The target is a DUF2867 domain-containing protein from Bacteroidota.

Target sequence: MNLKVNKVNVDKAFLANKYLPANYADAFECIAPISNHVTPDHLQVAFWGSEKSWIKALFKLRNMLVKPFGLKTSKKESTVSIAMCIEKGTSHHIASVSDRSPNETILLLDDRHLKAYISISIAEAEDDLKRVTVCTIVHFHNWFGYLYFYSIDLFHSIVVRSMLKRSIRANLQKSYNHFPIL

Starting binder sequence: MRRLDLAKLTPEERAEVIRLFRRKLEAFRALGPPESGYNPEKFRRYAAALRAYERRIEELLAQ

Predicted structure:
């Protein structure tokens, strides 16, 4: 199925709004027919569990670029590590769950130069559809974090849109195959 | 996730669950592959079929 992602403002109703104002903020939404049983945690796990090699290469490049500047890198970028962080609420390397509600899960990625809050939320939309929104909120610890982030800003938007689509598709696929007992 | 116990369903309830599940699968297959065009009517049809199935399962689990 084909999905459309739109750039939107961070809604005042989002749990993530408590981290505003910030140095940078954006949000992207997608309306899709996802199951009522899909949680923001499921979407976060799938969001970071991308299998596309070009996205993995871009994360690898980002890690190479930040390593000389003392920014933390994930040595094992796996869905299992992020899933464990989300499910148990524990820290793993630079990632932790900073807040959670029934409709929103927020990850914190914190390092020497910046901290980033990545929120995924689910809301009801018309016609029994769901509105899934990913918010990115960034606080710079120093001016270097500011320059670094804005140098890759266009790249960020492209990657986040792609990761959102994949997260939704993965959870649609899971719901398709689900049969509670038969 | 809670699971529905088939032994607790009447034959009529079981047939209804199977019918709703089949309608859900048909509507999902109609969405097509990622390369297919954007079609919000197919999204609405799948959402409706999915909600009908999920609602019935939840009702049966509650009894």
């Amino acid at each position: 199925m084909n999905l459309k992602v739109n750039k939107v403002n961070v809604d005042k109703a989002f749990l993530a709004n408590k981290y505003l104002p910030a140095n940078y903020a954006d949000a992207f939404e997608c309306i899709a027919p996802i199951s009522n049983h899909v949680t923001p945690d499921h979407l976060q796990v799938a969001f970071w569990g991308s299998e596309k090699s070009w996205i993995k290469a871009l994360f690898k490049l980002r890690n190479m670029l930040v390593k000389p500047f003392g920014l933390k890198t994930s040595k094992k970028e796996s869905t299992v590590s992020i899933a464990m962080c989300i499910e148990k609420g524990t820290s793993h390397h630079i990632a932790s769950v900073s807040d959670r509600s029934p409709n929103e899960t927020i990850l914190l990625l914190d390092d020497r130069h910046l901290k980033a809050y990545i929120s995924i939320s689910i809301a009801e939309a018309e016609d029994d559809l769901k509105r899934v929104t990913v918010c990115t909120i960034v606080h710079f610890h120093n001016w270097f974090g500011y320059l670094y982030f804005y140098s890759i800003d266009l790249f960020h938007s492209i990657v986040v849109r792609s990761m959102l689509k994949r997260s939704i598709r993965a959870n649609l696929q899971k719901s398709y195959n689900h049969f509670p007992i038969l | 996730m809670r699971r529905l116990d088939l032994a607790k369903l009447t034959p009529e309830e079981r047939a209804e669950v199977i019918r709703l599940f089949r309608r859900k699968l048909e509507a999902f297959r109609a969405l097509g592959p990622p390369e297919s065009g954007y079609n919000p009517e197919k999204f609405r049809r799948y959402a409706a079929a999915l909600r009908a199935y999920e609602r019935r399962i939840e009702e049966l689990l509650a009894q």

All structures and binding effects described here come from computation, and none has been measured.

Problem. Round 1 makes L6->P in the binder's N-terminal loop, K24->I and R29->D in helix 1, and A47->F in helix 2. What happens?

Solution. Predicted affinity falls sharply, and no reliable complex emerges. In the starting design, K24 hydrogen-bonds to the backbone of target S175 and H178, which isoleucine's side chain cannot do. A47 sits against target P33, D128 and L129, where phenylalanine may be too bulky. No mutation is isolated, and the start remains the current lead.

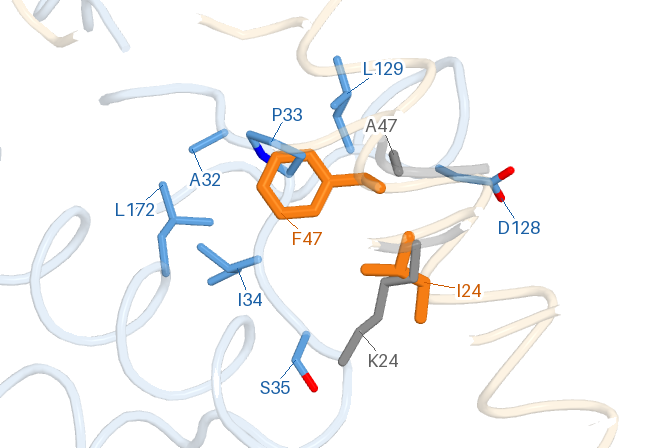
A47->F and K24->I are overlaid on the earlier pose near target P33, D128, L129 and L172, with old side chains gray, new ones orange and target residues blue. Dashes in these pictures mark polar contacts in a single prediction; only those that persist from model to model count as bonds in the text.

Problem. How does the binder fare with two loop mutations, L6->P and G37->D?

Solution. It scores far below the current lead and cannot be placed with confidence. L6 had rested on target I181, while G37 only grazed target N2. Both mutations restrict backbone freedom, but these sparse contacts do not explain the drop.

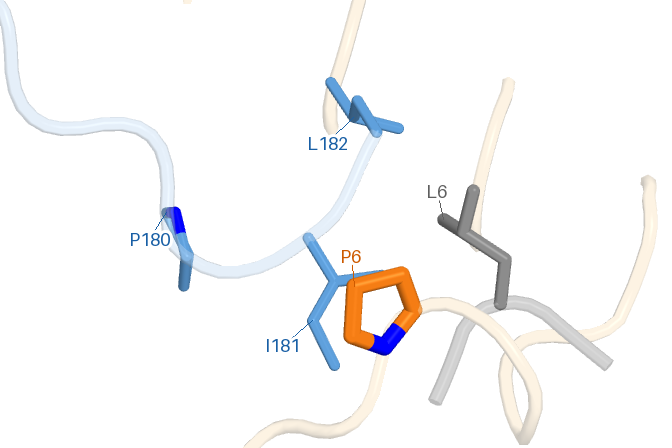
L6->P is overlaid on the earlier pose beside target P180, I181 and L182.

Problem. What follows from R3->G in the N-terminal loop and I57->L in helix 2?

Solution. The variant is expected to be a much weaker binder, with an uncertain pose. Both original residues only brush target P180, and R3 also I181. Glycine might loosen the loop, though the contacts offer no clear cause.

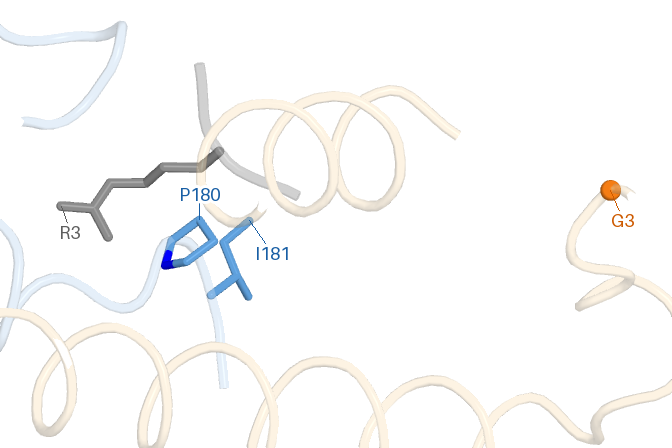
R3->G is shown on the earlier pose near target P180 and I181.

Problem. Round 4 shortens an acidic side chain in helix 2 with E58->D. Does it matter?

Solution. Predicted affinity rises. E58 hardly meets target H37, whereas D58 hydrogen-bonds to it. The charge is unchanged, so the gain probably reflects how the carboxylate meets the histidine in this design. The variant becomes the current lead.

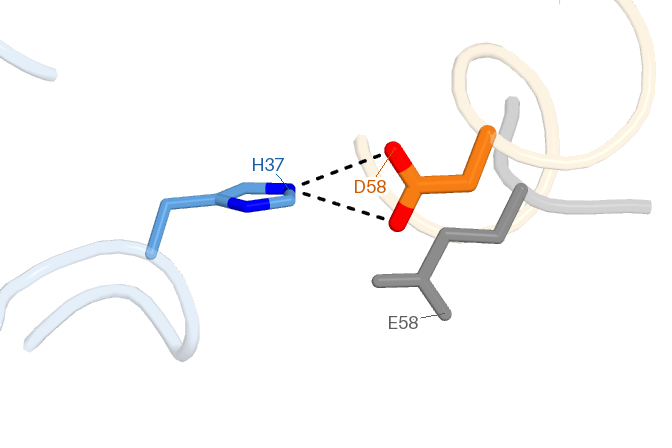
E58->D is shown beside target H37.

Problem. What does a larger aromatic ring, F28->W in helix 1, do?

Solution. Predicted affinity falls steeply. F28 packs against target M1, L172 and Y176, while tryptophan trades Y176 for Q173. Binder L25 also loses target Y176, and K24 loses its bond to the backbone of target S175. Despite new contacts elsewhere, the bigger ring seems to unsettle this helix's fit.

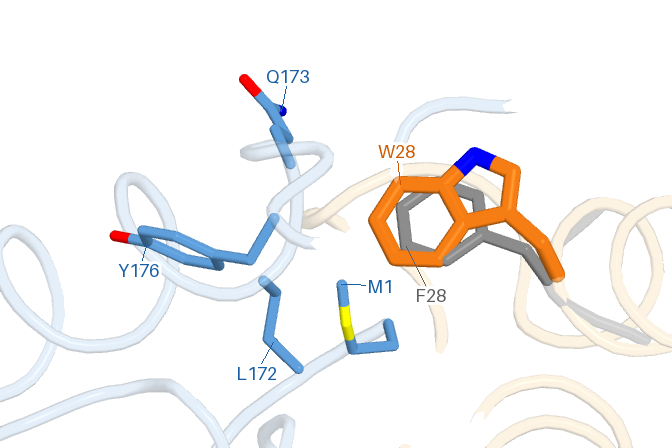
F28->W is shown among target M1, L172, Q173 and Y176.

Problem. Round 6 combines the loop mutations L4->V and G37->D with L25->N in helix 1 and D58->E in helix 2. How does it compare?

Solution. It scores above the current lead and replaces it. V4 forms a backbone-to-backbone hydrogen bond with target I181, which L4 only skimmed. The restored E58 both bonds to and leans on target H37, so that bond does not require aspartate. N25 keeps the contact with target Y176, and D37 stays peripheral. Binder V17 and F21 also gain target P180, and K24 bonds to the backbone of target Y176. A closer hold on the target's C-terminal tail may explain the shared gain.

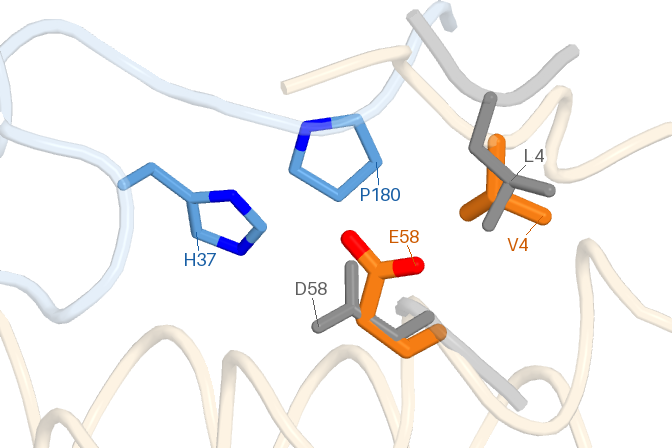
L4->V and D58->E are shown with target P180 and H37.

Problem. What is the effect of V17->R in helix 1 together with E58->D in helix 2?

Solution. A weaker binder is expected. R17 exchanges valine's packing against target P180 for bonds to the backbone of P180 and I181 and contact with L182. D58 loses the bond to target H37, while binder K24 and Y53 lose theirs to target Y176 and H178. These losses may outweigh the gains, and aspartate's earlier benefit appears to depend on context.

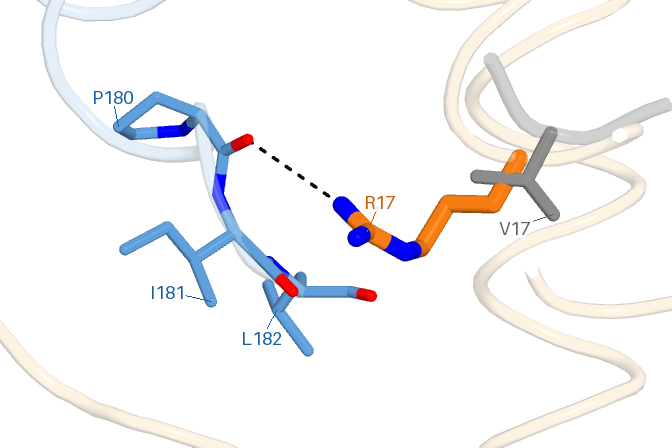
V17->R is shown beside target P180, I181 and L182.

Problem. Round 8 puts K24->L, F28->Y and R29->Q in helix 1 and A48->G in helix 2. Where does it rank?

Solution. It scores far below the current lead, without a dependable pose. Leucine cannot keep K24's bond to the backbone of target Y176, and tyrosine adds a hydroxyl to a largely nonpolar contact. Glutamine may alter R29's bond to target Y176, while glycine tends to destabilize helices. Any of these could contribute.

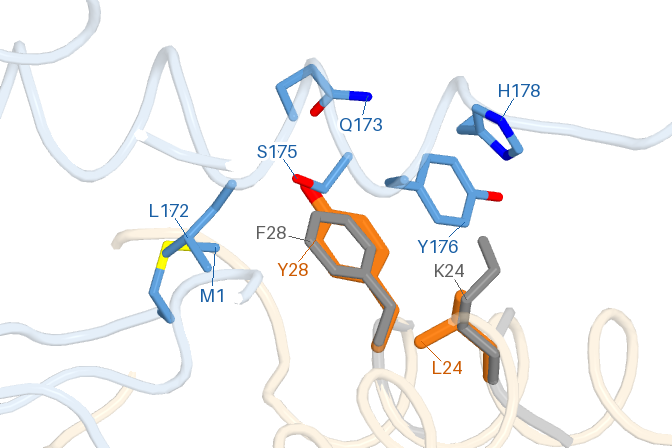
F28->Y and K24->L are overlaid on the earlier pose near target M1, L172, S175 and Y176.

Problem. How do Y38->F in the loop between the helices and Y46->F, A48->K and Y53->E in helix 2 fare?

Solution. Predicted affinity falls a long way, and the binding mode is unresolved. Y38 had lain against target N2 and K4, and Y46 against target P33; both lose their hydroxyls. Y53 had packed against and hydrogen-bonded to target H178, a double role glutamate may fill poorly, although its effect is not isolated.

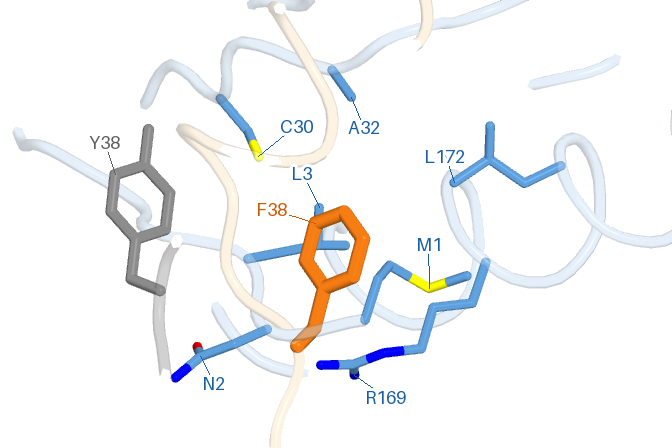
Y38->F is placed on the earlier pose near target M1, N2 and L3.

Problem. Round 10 tries L6->H in the N-terminal loop, F28->V and R29->Y in helix 1, and Y53->F in helix 2. What results?

Solution. This is expected to be a far weaker binder, and its placement is unreliable. Valine probably cannot span target M1, L172 and Y176 as F28 does, and F53 lacks a hydroxyl to bond with target H178. L6's packing against target P180 and R29's bond to target Y176 are also at risk.

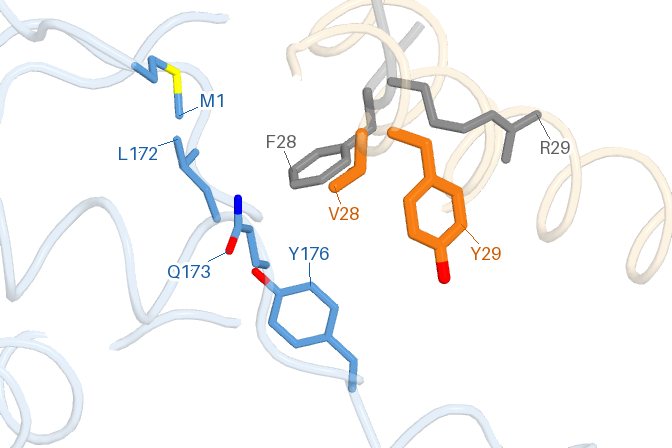
F28->V and R29->Y are shown with target M1, L172, Q173 and Y176.

Problem. What happens when L6->P in the N-terminal loop is paired with R29->D in helix 1?

Solution. Predicted affinity rises, and both mutations join the current lead. D29 keeps a hydrogen bond to target Y176 and adds packing there. P6 rests on target I181, giving up leucine's P180 contact and backbone bond to I181, as suits a residue with no amide hydrogen. Nearby, binder R3 and V4 gain bonds to the backbone of target F179 and L182, so proline may help align the loop with the tail. Both mutations appeared in earlier losing sets, which shows how little such a set reveals about each member.

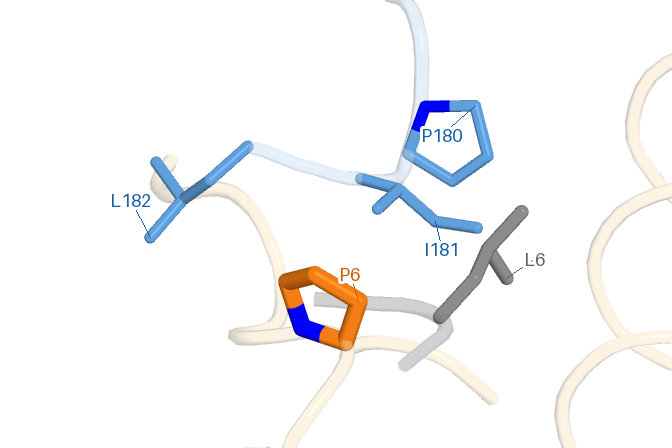
L6->P is shown beside target P180, I181 and L182.

Problem. Round 12 makes Y38->I in the connecting loop and Y53->V in helix 2. How does the design respond?

Solution. It scores far below the current lead, with no trustworthy pose. Y53 had bonded to both the side chain and backbone of target H178 and packed against H178 and P180, while Y38 covered target N2 and K4. Short, branched side chains offer no hydrogen bonds and probably lack the reach.

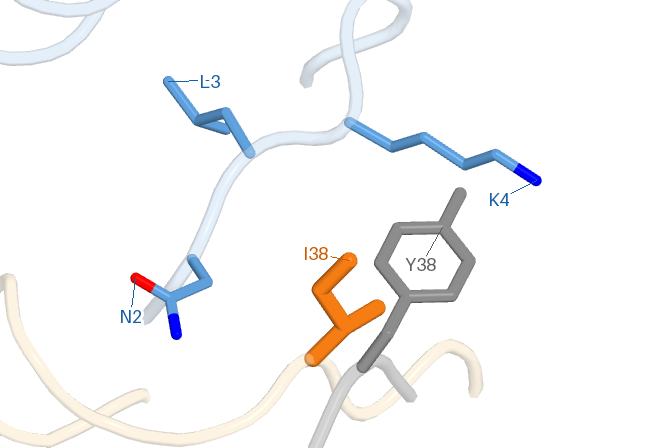
Y38->I is shown near target N2, L3 and K4.

Problem. What comes of R3->V and D5->I in the N-terminal loop with F43->I and R44->H in helix 2?

Solution. Predicted affinity falls heavily. R3 had run along target F179 through L182, but V3 meets target H37 instead. V4 loses its backbone bonds to the tail, although I5 gains packing there. I43 keeps target M1 and P33 but loses L3, A32 and L129, and H44 drops the salt bridge to target D127. Disruption of either region could be responsible.

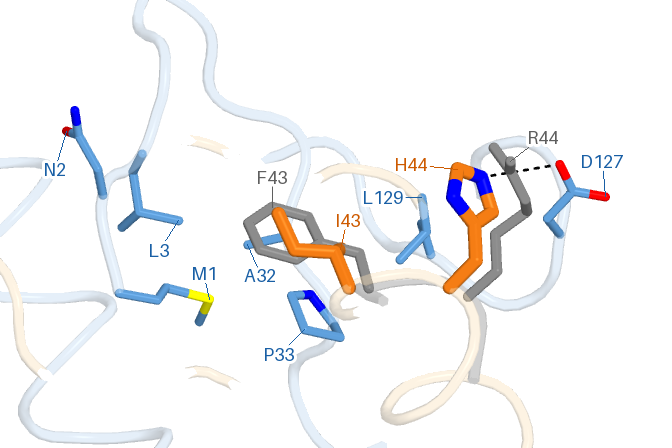
F43->I and R44->H are shown among target M1, L3, P33, D127 and L129.

Problem. Round 14 introduces rings through M1->H and V4->W in the binder's N-terminal loop and I18->F and N25->Y in helix 1. What is predicted?

Solution. A much weaker binder is expected. H1 and Y25 make no stable contact, where their predecessors held target H37 and H178, and Y176, respectively. W4 moves to target H178 and F179, abandoning valine's backbone pairing with P180 and L182, while F18 keeps the same partners. The added bulk may push the loop out of register.

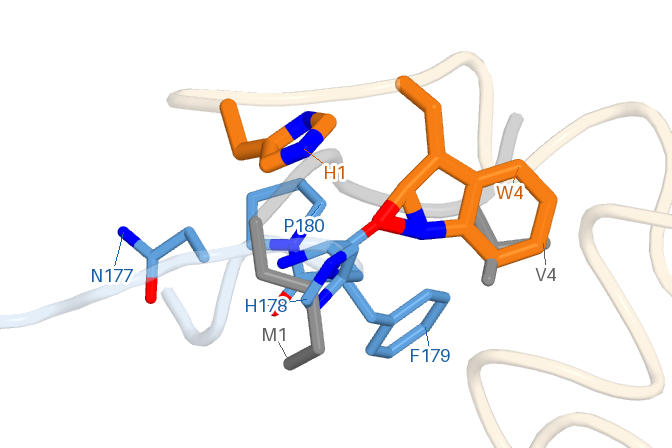
V4->W and M1->H are shown near target N177 through P180, with the old binder overlaid on the new pose.

Problem. How does N25->Q in helix 1 perform alongside A47->L, R51->P and E58->V in helix 2?

Solution. The set scores far below the current lead and yields no convincing complex. Proline removes R51's bonds to the backbone of target I34 and D128 and may kink the helix. Valine cannot reproduce E58's bond to target H37. The larger L47 and Q25 may also fit poorly against target D128 and Y176.

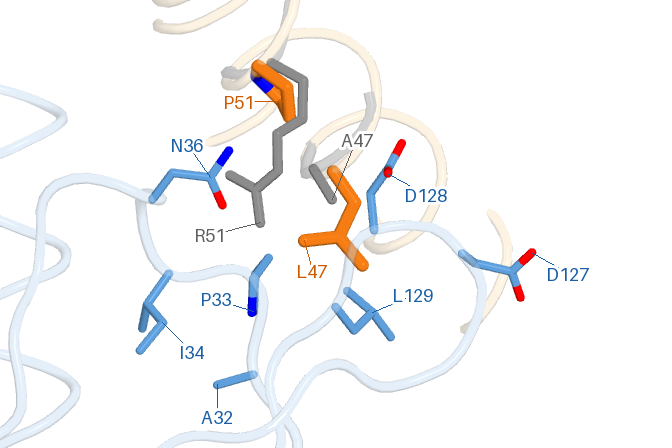
R51->P and A47->L are overlaid on the earlier pose near target I34, N36 and D128.

Problem. What does removing a charge with R44->Q in helix 2 do?

Solution. Predicted affinity is essentially unchanged, and the current lead keeps R44. Glutamine still lies against target D127 but forms no salt bridge, and binder F43 loses contact with target A32. Neither interaction appears to contribute much.

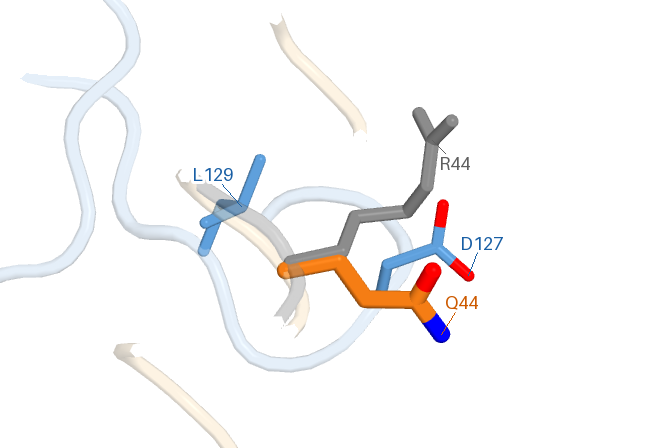
R44->Q is shown beside target D127 and L129.

The best design comes from round 11. It carries L4->V, L6->P, L25->N, R29->D and G37->D, and its predicted affinity is far above the start's.

Final sequence: MRRVDPAKLTPEERAEVIRLFRRKNEAFDALGPPESDYNPEKFRRYAAALRAYERRIEELLAQ

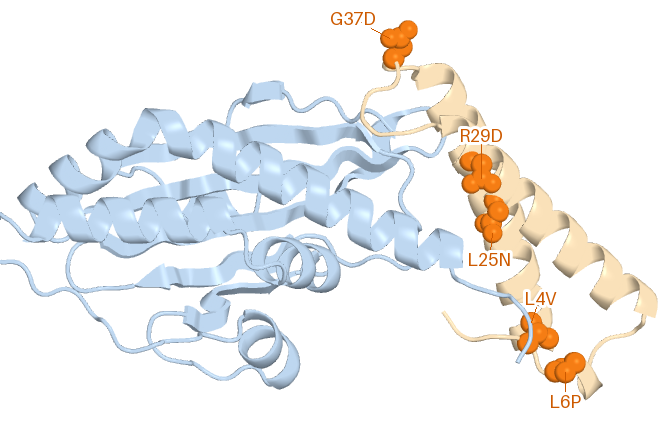
The final complex has the target in pale blue and the binder in pale orange, with side chains that differ from the start as orange spheres.

The predictions favor a binder that follows the target's C-terminal tail, with R3 along it, V4 pairing backbone to backbone, and nonpolar P6, V17, I18 and F21 against target F179 to I181. Around target Y176, they favor hydrogen-bonding side chains at binder positions 24, 25 and 29, with phenylalanine at 28. Further along the binder, they favor keeping aromatic Y38, F43 and Y53, the backbone-binding R51, and an acid at 58 that reaches target H37, while the charge at 44 looks optional.

The clearest predicted liability is tryptophan at 28. On the less direct evidence of combined mutations, the predictions also disfavor shrinking the aromatic residues, adding bulk at 4, 25 or 47, making 24 nonpolar, and placing proline in helix 2.